The target is mycothiol acetyltransferase from Alphaproteobacteria.

Target sequence: MIRRADQSDAPAIAELQQLTWREAYAGLLPTPLLDGLALPRLYRTWRAELIRQDGDLDLGIFIAETEDGKALGYATCGAATLQSQDLLGDGEIHQLYVRASHQGRGLGRALMLACSRWLLMRGLFSGGLWVVKGNERARAFYESIGGELIGDRRDSMQGWQIPVVGYGWEDLHELAGLESEVPSWL

Starting minibinder sequence: MDPNLTIDELLELLRRGEGDSREVIKLLGEKLLAMPPSSPEFIENREKVRELIAEFSENPTPDTNRIVAILGMMLRETEPDYDFNRFV

Computed backbone of the complex, before any changes:
């Protein structure tokens, strides 16, 4: 099930970020970046973000969980960063991750649907995302739901240059149709 | 857009709906990043942005909702300890 996160979710999201990034990016991103995903720092970051989503940031932060509350994935979305506006339009999915053990079950599509609905509600009708260029699984997923490759760049992350590619949707209503394909256990 | 506009002038452009709001907010963010982060000027100008967000939130329209979202992201990106990792 997809729901909007609240402040009490900070520990669960911090753990999800650590686990999902290590699952997705081992061998793809520099090991020091992955080793730097220490839970105390991640918890402080997510606590601050979750407090501010109800304040001055206007962010959509979502959790995918089982009926009994086991957290399996998360996503964040909002206005495109200033660096992304030339390529992605007004909206951006900033993060979207699902535990490797539960991929291929429609959680990624359900998280994208939640993000698209949030962005549309905020008047952000077009948008996109940046994905690590070597992350072939994620790229195939975004292409399968209609994302168009719109550019590339290098992100600076702790001094490392990370090649990324951008996928965009000119009309985020295109993603609103994903609802009929969400698994029943969501 | 005149790069020498002051922050107050940029905020007023947003209040009046004049110019391209994305360009105005981009310039606003650049001016904030040019200020020392501990300065009273930096702190005061960020508070002015929060006040504008509150003003727009009192009478929401699609255009003001869009501006609020973009201003919020600009505030996040201009924080002095903001880590630009795309993964946070």
């Amino acid at each position: 099930m997809i729901r909007r996160a609240d402040q009490s979710d900070a520990p669960a999201i911090a753990e999800l970020q650590q686990l999902t990034w290590r699952e997705a990016y081992a061998g793809l991103l520099p090991t020091p970046l992955l080793d730097g995903l220490a839970l105390p720092r991640l918890y402080r970051t997510w606590r601050a973000e979750l407090i501010r989503q109800d304040g001055d940031l206007d962010l959509g932060i979502f959790i995918a969980e089982t009926e009994d509350g086991k957290a399996l994935g998360y996503a964040t979305c909002g206005a495109a960063t200033l660096q992304s506006q030339d390529l992605l339009g007004d909206g951006e999915i900033h993060q979207l991750y699902v535990r490797a053990s539960h991929q291929g079950r429609g959680l990624g599509r359900a998280l994208m649907l939640a993000c698209s609905r949030w962005l549309l509600m905020r008047g952000l009708f077009s948008g996109g995302l940046w994905v690590v260029k070597g992350n072939e699984r994620a790229r195939a997923f975004y292409e399968s739901i209609g994302g168009e490759l719109i550019g590339d760049r290098r992100d600076s992350m702790q001094g490392w240059q990370i090649p990324v590619v951008g996928y965009g949707w000119e009309d985020l209503h295109e993603l609103a149709g994903l609802e009929s394909e969400v698994p029943s256990w969501l | 857009m005149d790069p020498n506009l002051t922050i107050d002038e940029l905020l007023e452009l947003l209040r009046r709906g004049e110019g391209d709001s994305r360009e105005v907010i981009k310039l606003l963010g650049e001016k904030l990043l040019a200020m020392p982060p501990s300065s009273p000027e930096f702190i005061e100008n960020r508070e002015k942005v929060r006040e504008l967000i509150a003003e727009f939130s009192e009478n929401p329209t699609p255009d003001t909702n869009r501006i609020v979202a973009i201003l919020g992201m600009m505030l996040r990106e201009t924080e002095p300890d903001y880590d630009f990792n795309r993964f946070v």

All structures and binding changes described here are computational predictions, not experimental observations.

## Trial 1: Position 57

The mutation is S to R at position 57, in binder helix 3, where serine makes no lasting target contact. Predicted affinity rises, and this becomes the working design. R57 hydrogen-bonds to the backbone of target G55, probably because arginine spans a gap that serine cannot.

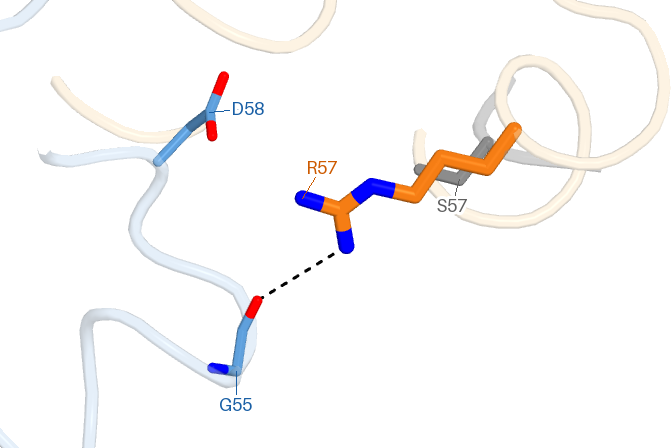
S to R at position 57, with the old side chain gray, the new one orange, and target G55 and D58 blue. Only one of the repeated predictions is pictured each time, with dashes for its possible hydrogen bonds; the text counts only contacts that most of the models share.

## Trial 2: Position 85

In the binder's tail, N to P at position 85 replaces a residue hydrogen-bonded to the target backbone at S156 and M157. Predicted binding is about the same, so the working design stays. Proline rests against target W21 and Q95 instead, apparently an even trade.

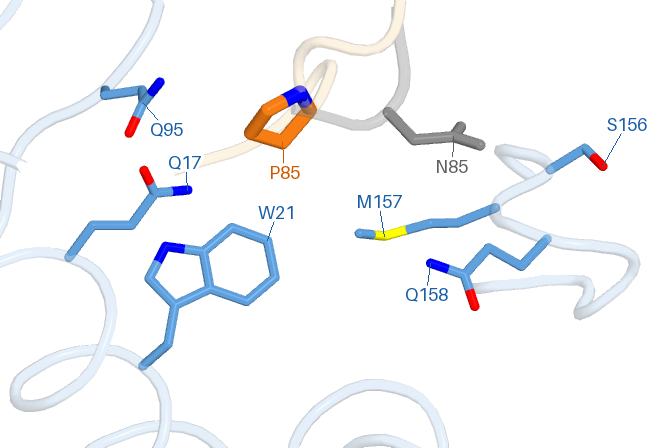
N to P at position 85, with target W21, Q95, S156 and M157.

## Trial 3: Positions 25, 73 and 87

This trial combines I to F at position 25, M to S at 73 and F to D at 87. M73 lies against target A79, T81 and H94, while I25 grazes target L82 and F87 grazes H94 and Q95. The variant is predicted to bind worse. S73 makes only faint contact and D87 nothing steady, so lost hydrophobic packing is a plausible cause.

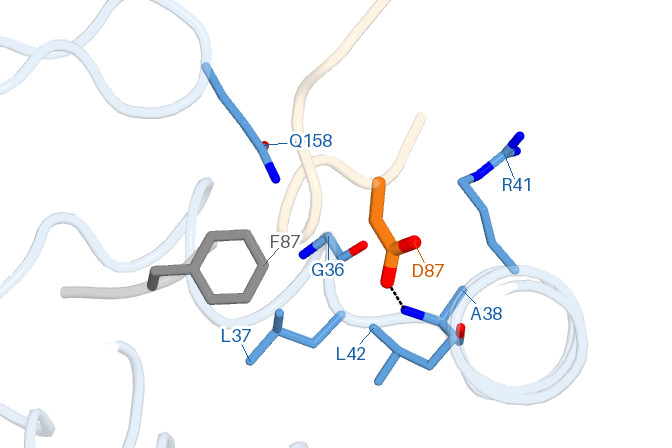
F to D at position 87, with target R41 and L42 and the old binder overlaid on the new pose.

## Trial 4: Position 57

R to L at position 57 replaces the arginine bonded to target G55. Predicted affinity falls. Leucine only brushes G55, and its side chain cannot hydrogen-bond. Together with serine's showing, this suggests the position needs both reach and a hydrogen-bond donor.

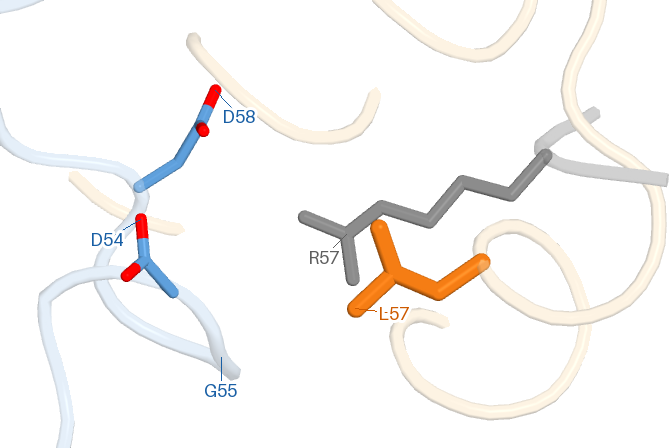
R to L at position 57, with target D54, G55 and D58.

## Trial 5: Positions 29, 69 and 76

The mutations are G to N at position 29, A to L at 69 and R to P at 76. G29 skims target L82, A69 meets target L124, and R76 forms a salt bridge with target E49 while touching L57. The variant is predicted to bind far worse and cannot be placed reliably on the target. Proline may disrupt helix 4 besides removing the bridge, though its effect is not isolated.

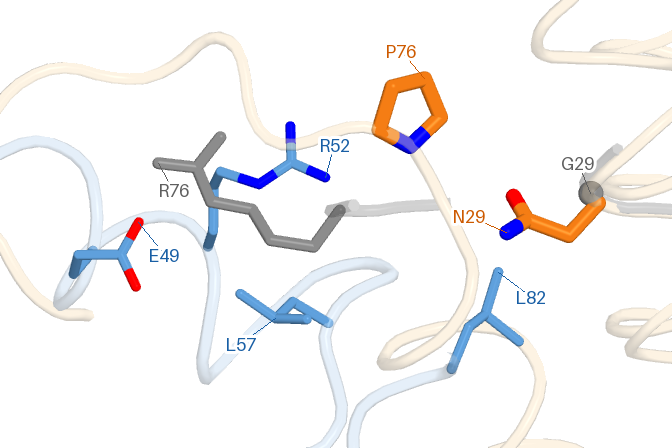
R to P at position 76 and G to N at 29, overlaid on the earlier pose with target E49, L57 and L82.

## Trial 6: Positions 66, 69, 73 and 85

R to N at position 66 joins A to L at 69, M to T at 73 and N to L at 85. R66 pairs with target D90, while the other three contact target L124, the A79/T81 patch and M157, respectively. The set is predicted to impair binding. The binder shifts, N66 loses steady contact, and L85 moves to target T45, W46 and E49. Losing the salt bridges from binder R66 and R50 may outweigh those gained elsewhere.

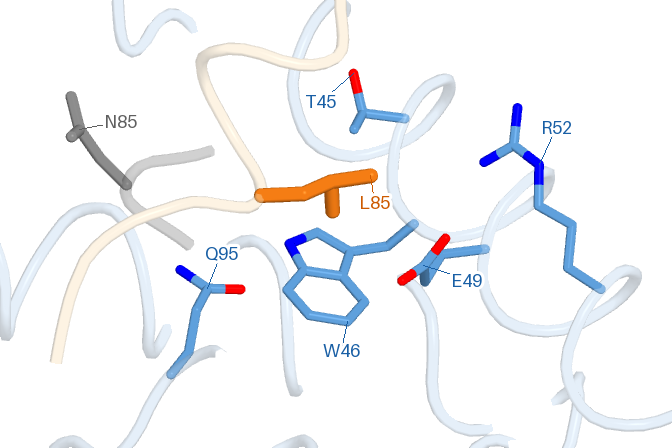
N to L at position 85, with target T45, W46 and E49 and the old binder overlaid on the new pose.

## Trial 7: Positions 29, 69 and 84

G to P at position 29, A to L at 69 and F to R at 84 alter residues beside target L82, L124 and T81, respectively. Predicted affinity falls sharply. P29 and L69 gain contact, while R84 merely grazes target Q83. The contacts hardly explain so large a drop; proline may strain helix 2, or leucine may crowd the interface.

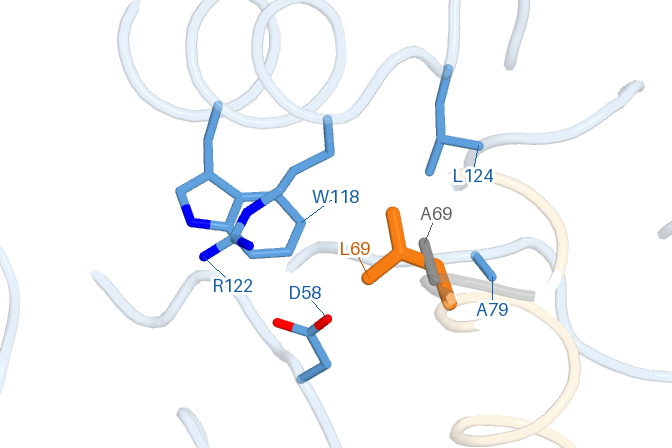
A to L at position 69, with target D58, R122 and L124.

## Trial 8: Positions 65, 70, 86 and 87

The mutations are N to T at position 65, I to L at 70, R to S at 86 and F to I at 87. I70 sits against target A79. The others touch the target lightly: N65 at M121 and R122, R86 at Q95, and F87 at H94 and Q95. The result is a better predicted binder and becomes the working design.

T65 settles against target R122, L70 keeps the A79 contact, and S86 hydrogen-bonds to target H94. I87 nestles among target W21, Y25 and M157, its backbone bonding to H94 and Y97. A better-seated tail probably helps, although no single mutation can be credited.

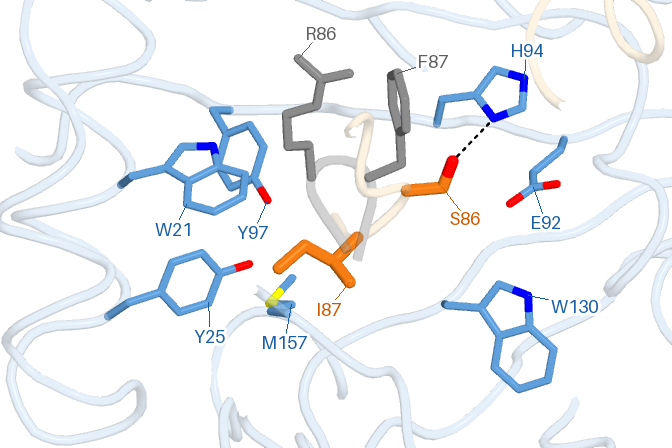
F to I at position 87 and R to S at 86, with target W21, Y25, H94 and Y97 and the old binder overlaid on the new pose.

## Trial 9: Positions 73, 85, 86 and 88

M to Q at position 73 accompanies N to Y at 85, S to P at 86 and V to I at 88. The first three old residues contact the target's A79/T81 patch, M157 and H94, respectively. V88 occupies a largely hydrophobic pocket of target I93, Q95, L96, L129 and Y142. Predicted affinity is essentially unchanged, and nothing is kept. Y85 and P86 find other partners and I88 moves to target Y25 and V132, so gains and losses may cancel.

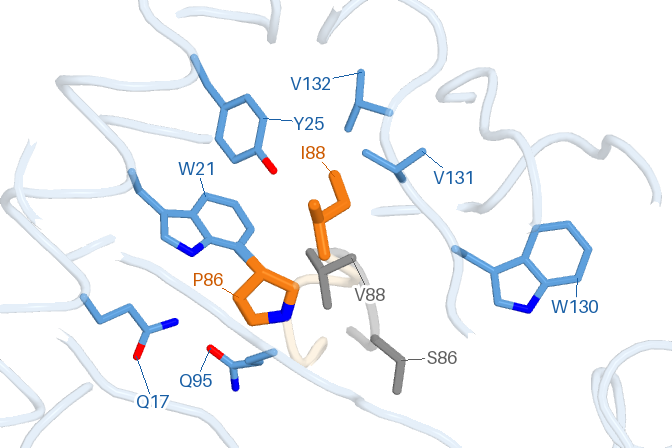
V to I at position 88 and S to P at 86, with target W21, Y25, Q95 and V132.

## Trial 10: Positions 25, 69, 76 and 87

This trial makes I to W at position 25, A to L at 69, R to D at 76 and I to V at 87. In order, the old residues meet target L82 (lightly), L124, E49 and the W21/Y25 rings. The variant is a much poorer predicted binder, with no dependable bound arrangement. Repulsion between binder D76 and target E49 is one possible contributor.

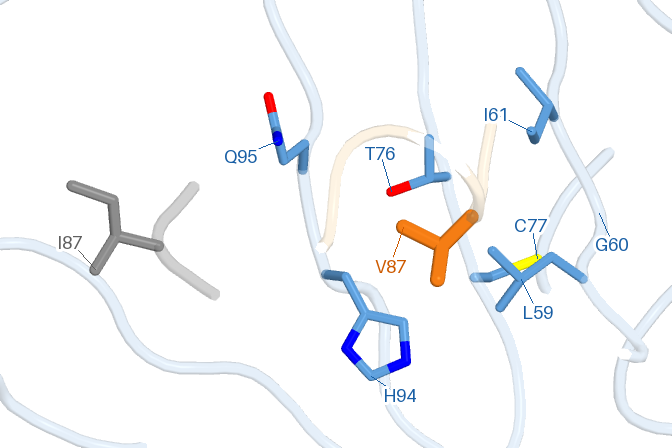
I to V at position 87, overlaid on the earlier pose with target L59, H94 and Q95.

## Trial 11: Positions 69, 73 and 88

A to R at position 69, M to Q at 73 and V to I at 88 change the residues facing target L124, the A79/T81 patch and the L129 pocket. Predicted affinity falls steeply, and the model finds no convincing complex. Because the latter two mutations are tolerated in trial 9, suspicion rests on the bulky arginine.

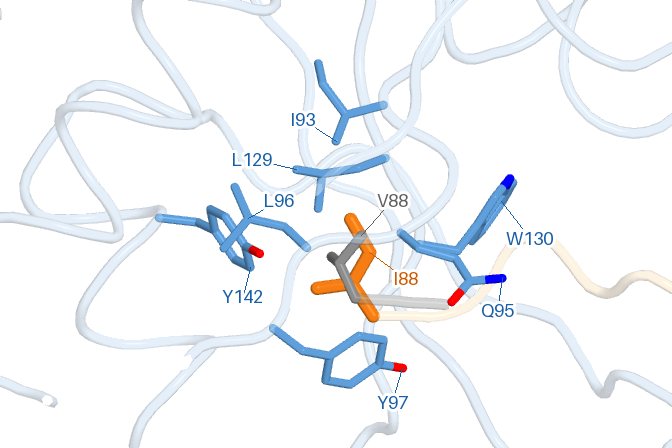
V to I at position 88, with target I93, L96, L129 and Y142.

## Trial 12: Positions 73, 76 and 86

Here M to Q at position 73 comes with R to W at 76 and S to E at 86. M73 covers target A79 and T81, R76 pairs with target E49, and S86 bonds to target H94. The combination is predicted to impair binding severely, leaving the binder's placement uncertain. Losing R76 again accompanies a large drop, although E86 could also unsettle the tail.

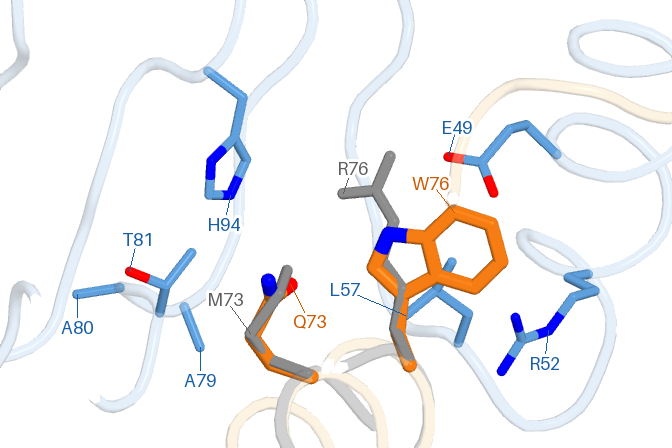
M to Q at position 73 and R to W at 76, overlaid on the earlier pose with target E49, A79 and T81.

## Trial 13: Position 79

E to Q at position 79 neutralizes a binder loop residue salt-bridged to target R52. Predicted binding holds level, and the working design keeps glutamate. Q79 has no stable partner, suggesting the bridge adds little, as is common where water competes for charged groups.

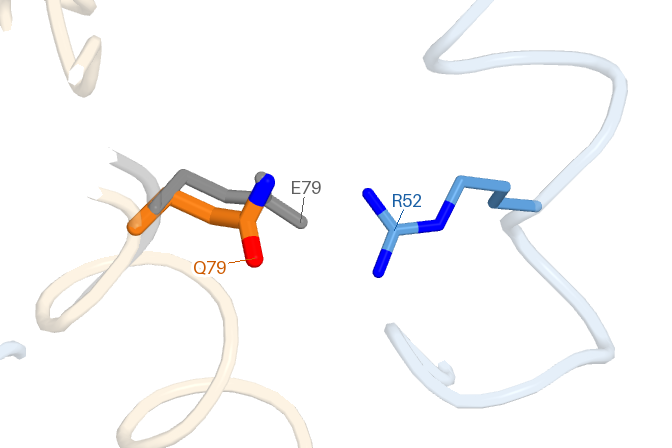
E to Q at position 79, with target R52.

## Trial 14: Positions 22, 53, 66 and 88

The mutations are R to Y at position 22, I to M at 53, R to L at 66 and V to A at 88. Both arginines pair with target D90, I53 skims target D56, and V88 fills the target's L129 pocket. The variant is predicted to bind much worse. Y22 hydrogen-bonds to D90, but both salt bridges vanish, and A88 reaches less of the pocket. Either loss could matter.

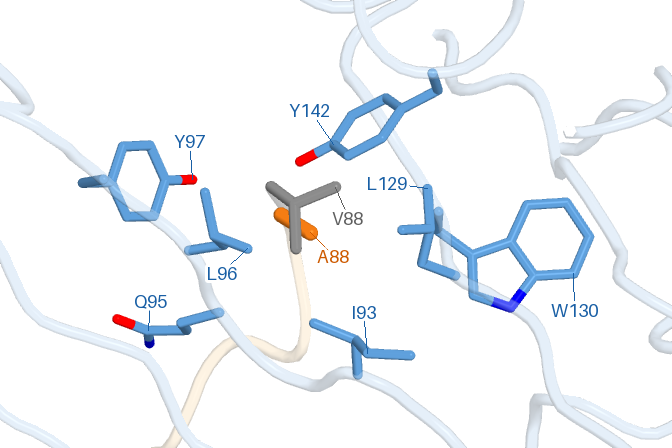
V to A at position 88, with target I93, Q95, L129 and Y142.

## Trial 15: Position 73

M to Q at position 73 now appears alone, replacing the methionine against target A79, T81 and H94. It is predicted to improve binding and enters the working design. Q73 still contacts A79 and T81, and its backbone hydrogen-bonds to target D58. Glutamine may suit this partly polar patch while keeping the length that serine and threonine lack. Its companions in earlier trials probably mask this benefit.

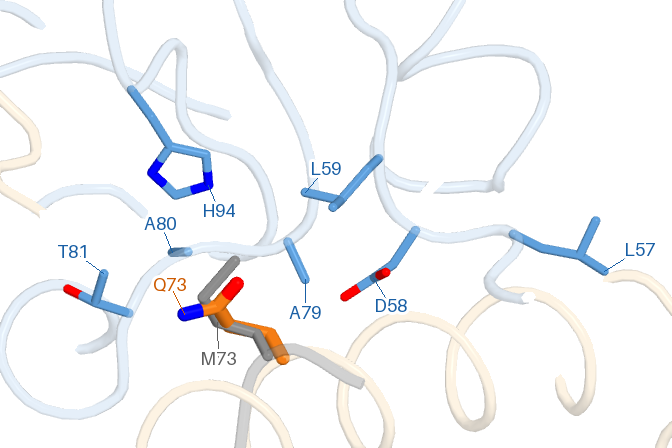
M to Q at position 73, with target D58, A79, T81 and H94.

## Trial 16: Positions 26, 72 and 84

K to F at position 26 joins G to S at 72 and F to M at 84. K26 pairs with target D86, G72 grazes target D56 and D58, and F84 now contacts target T45, W46, E49, T76 and Q95. Predicted affinity rises, and all three are kept.

F26 covers target L82, S72 fits against target L57 and D58 and bonds to the latter's backbone, and M84 stays on target T45, W46 and E49. The added packing and hydrogen bond plausibly outweigh the lost salt bridge, though the contributions cannot be separated.

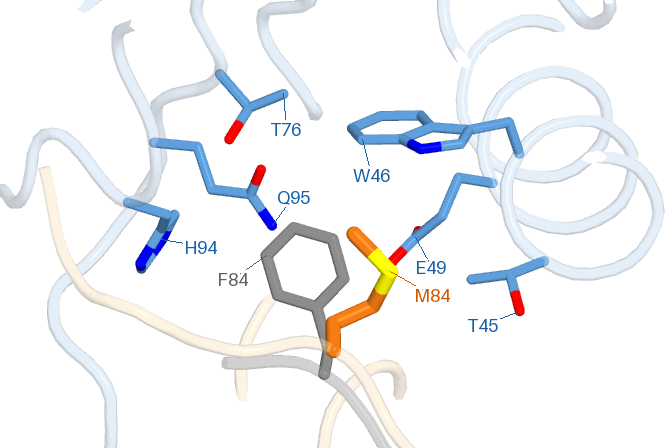
F to M at position 84, with target T45, W46 and E49.

## What the predictions favor

The best design carries the mutations from trials 1, 8, 15 and 16 and is predicted to bind far better than the start, with a confidently modelled interface.

Final sequence: MDPNLTIDELLELLRRGEGDSREVIFLLGEKLLAMPPSSPEFIENREKVRELIAEFRENPTPDTTRIVALLSQMLRETEPDYDMNSIV

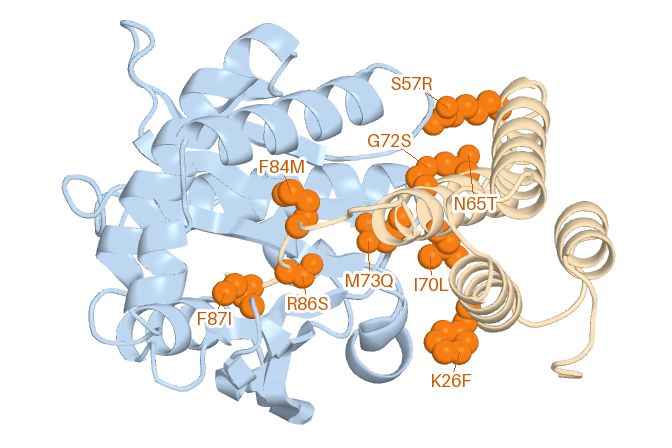
The final complex, with the target pale blue, the binder pale orange and side chains that differ from the start as orange spheres.

The predictions favor arginines facing the target's acidic residues: binder R22 and R66 at D90, R50 and R57 around D56 and D58, and R76 at E49. Along helix 4 they favor a small residue at 69, a small hydrogen-bond donor at 72 and a long, neutral polar side chain at 73. Nearby, hydrophobic binder F26 and M74 cover target L82.

In the tail, they favor a hydrophobic residue at 84, serine at 86 and branched hydrophobic residues at 87 and 88, whose backbones bond to target strands. Only the preferences at 57 and 73 rest on single mutations; the rest are inferred from combinations and contacts. With that caution, the predictions argue against removing the arginines, enlarging position 69, shortening 73 or 88, placing acids at 76, 86 or 87, and putting proline inside the helices.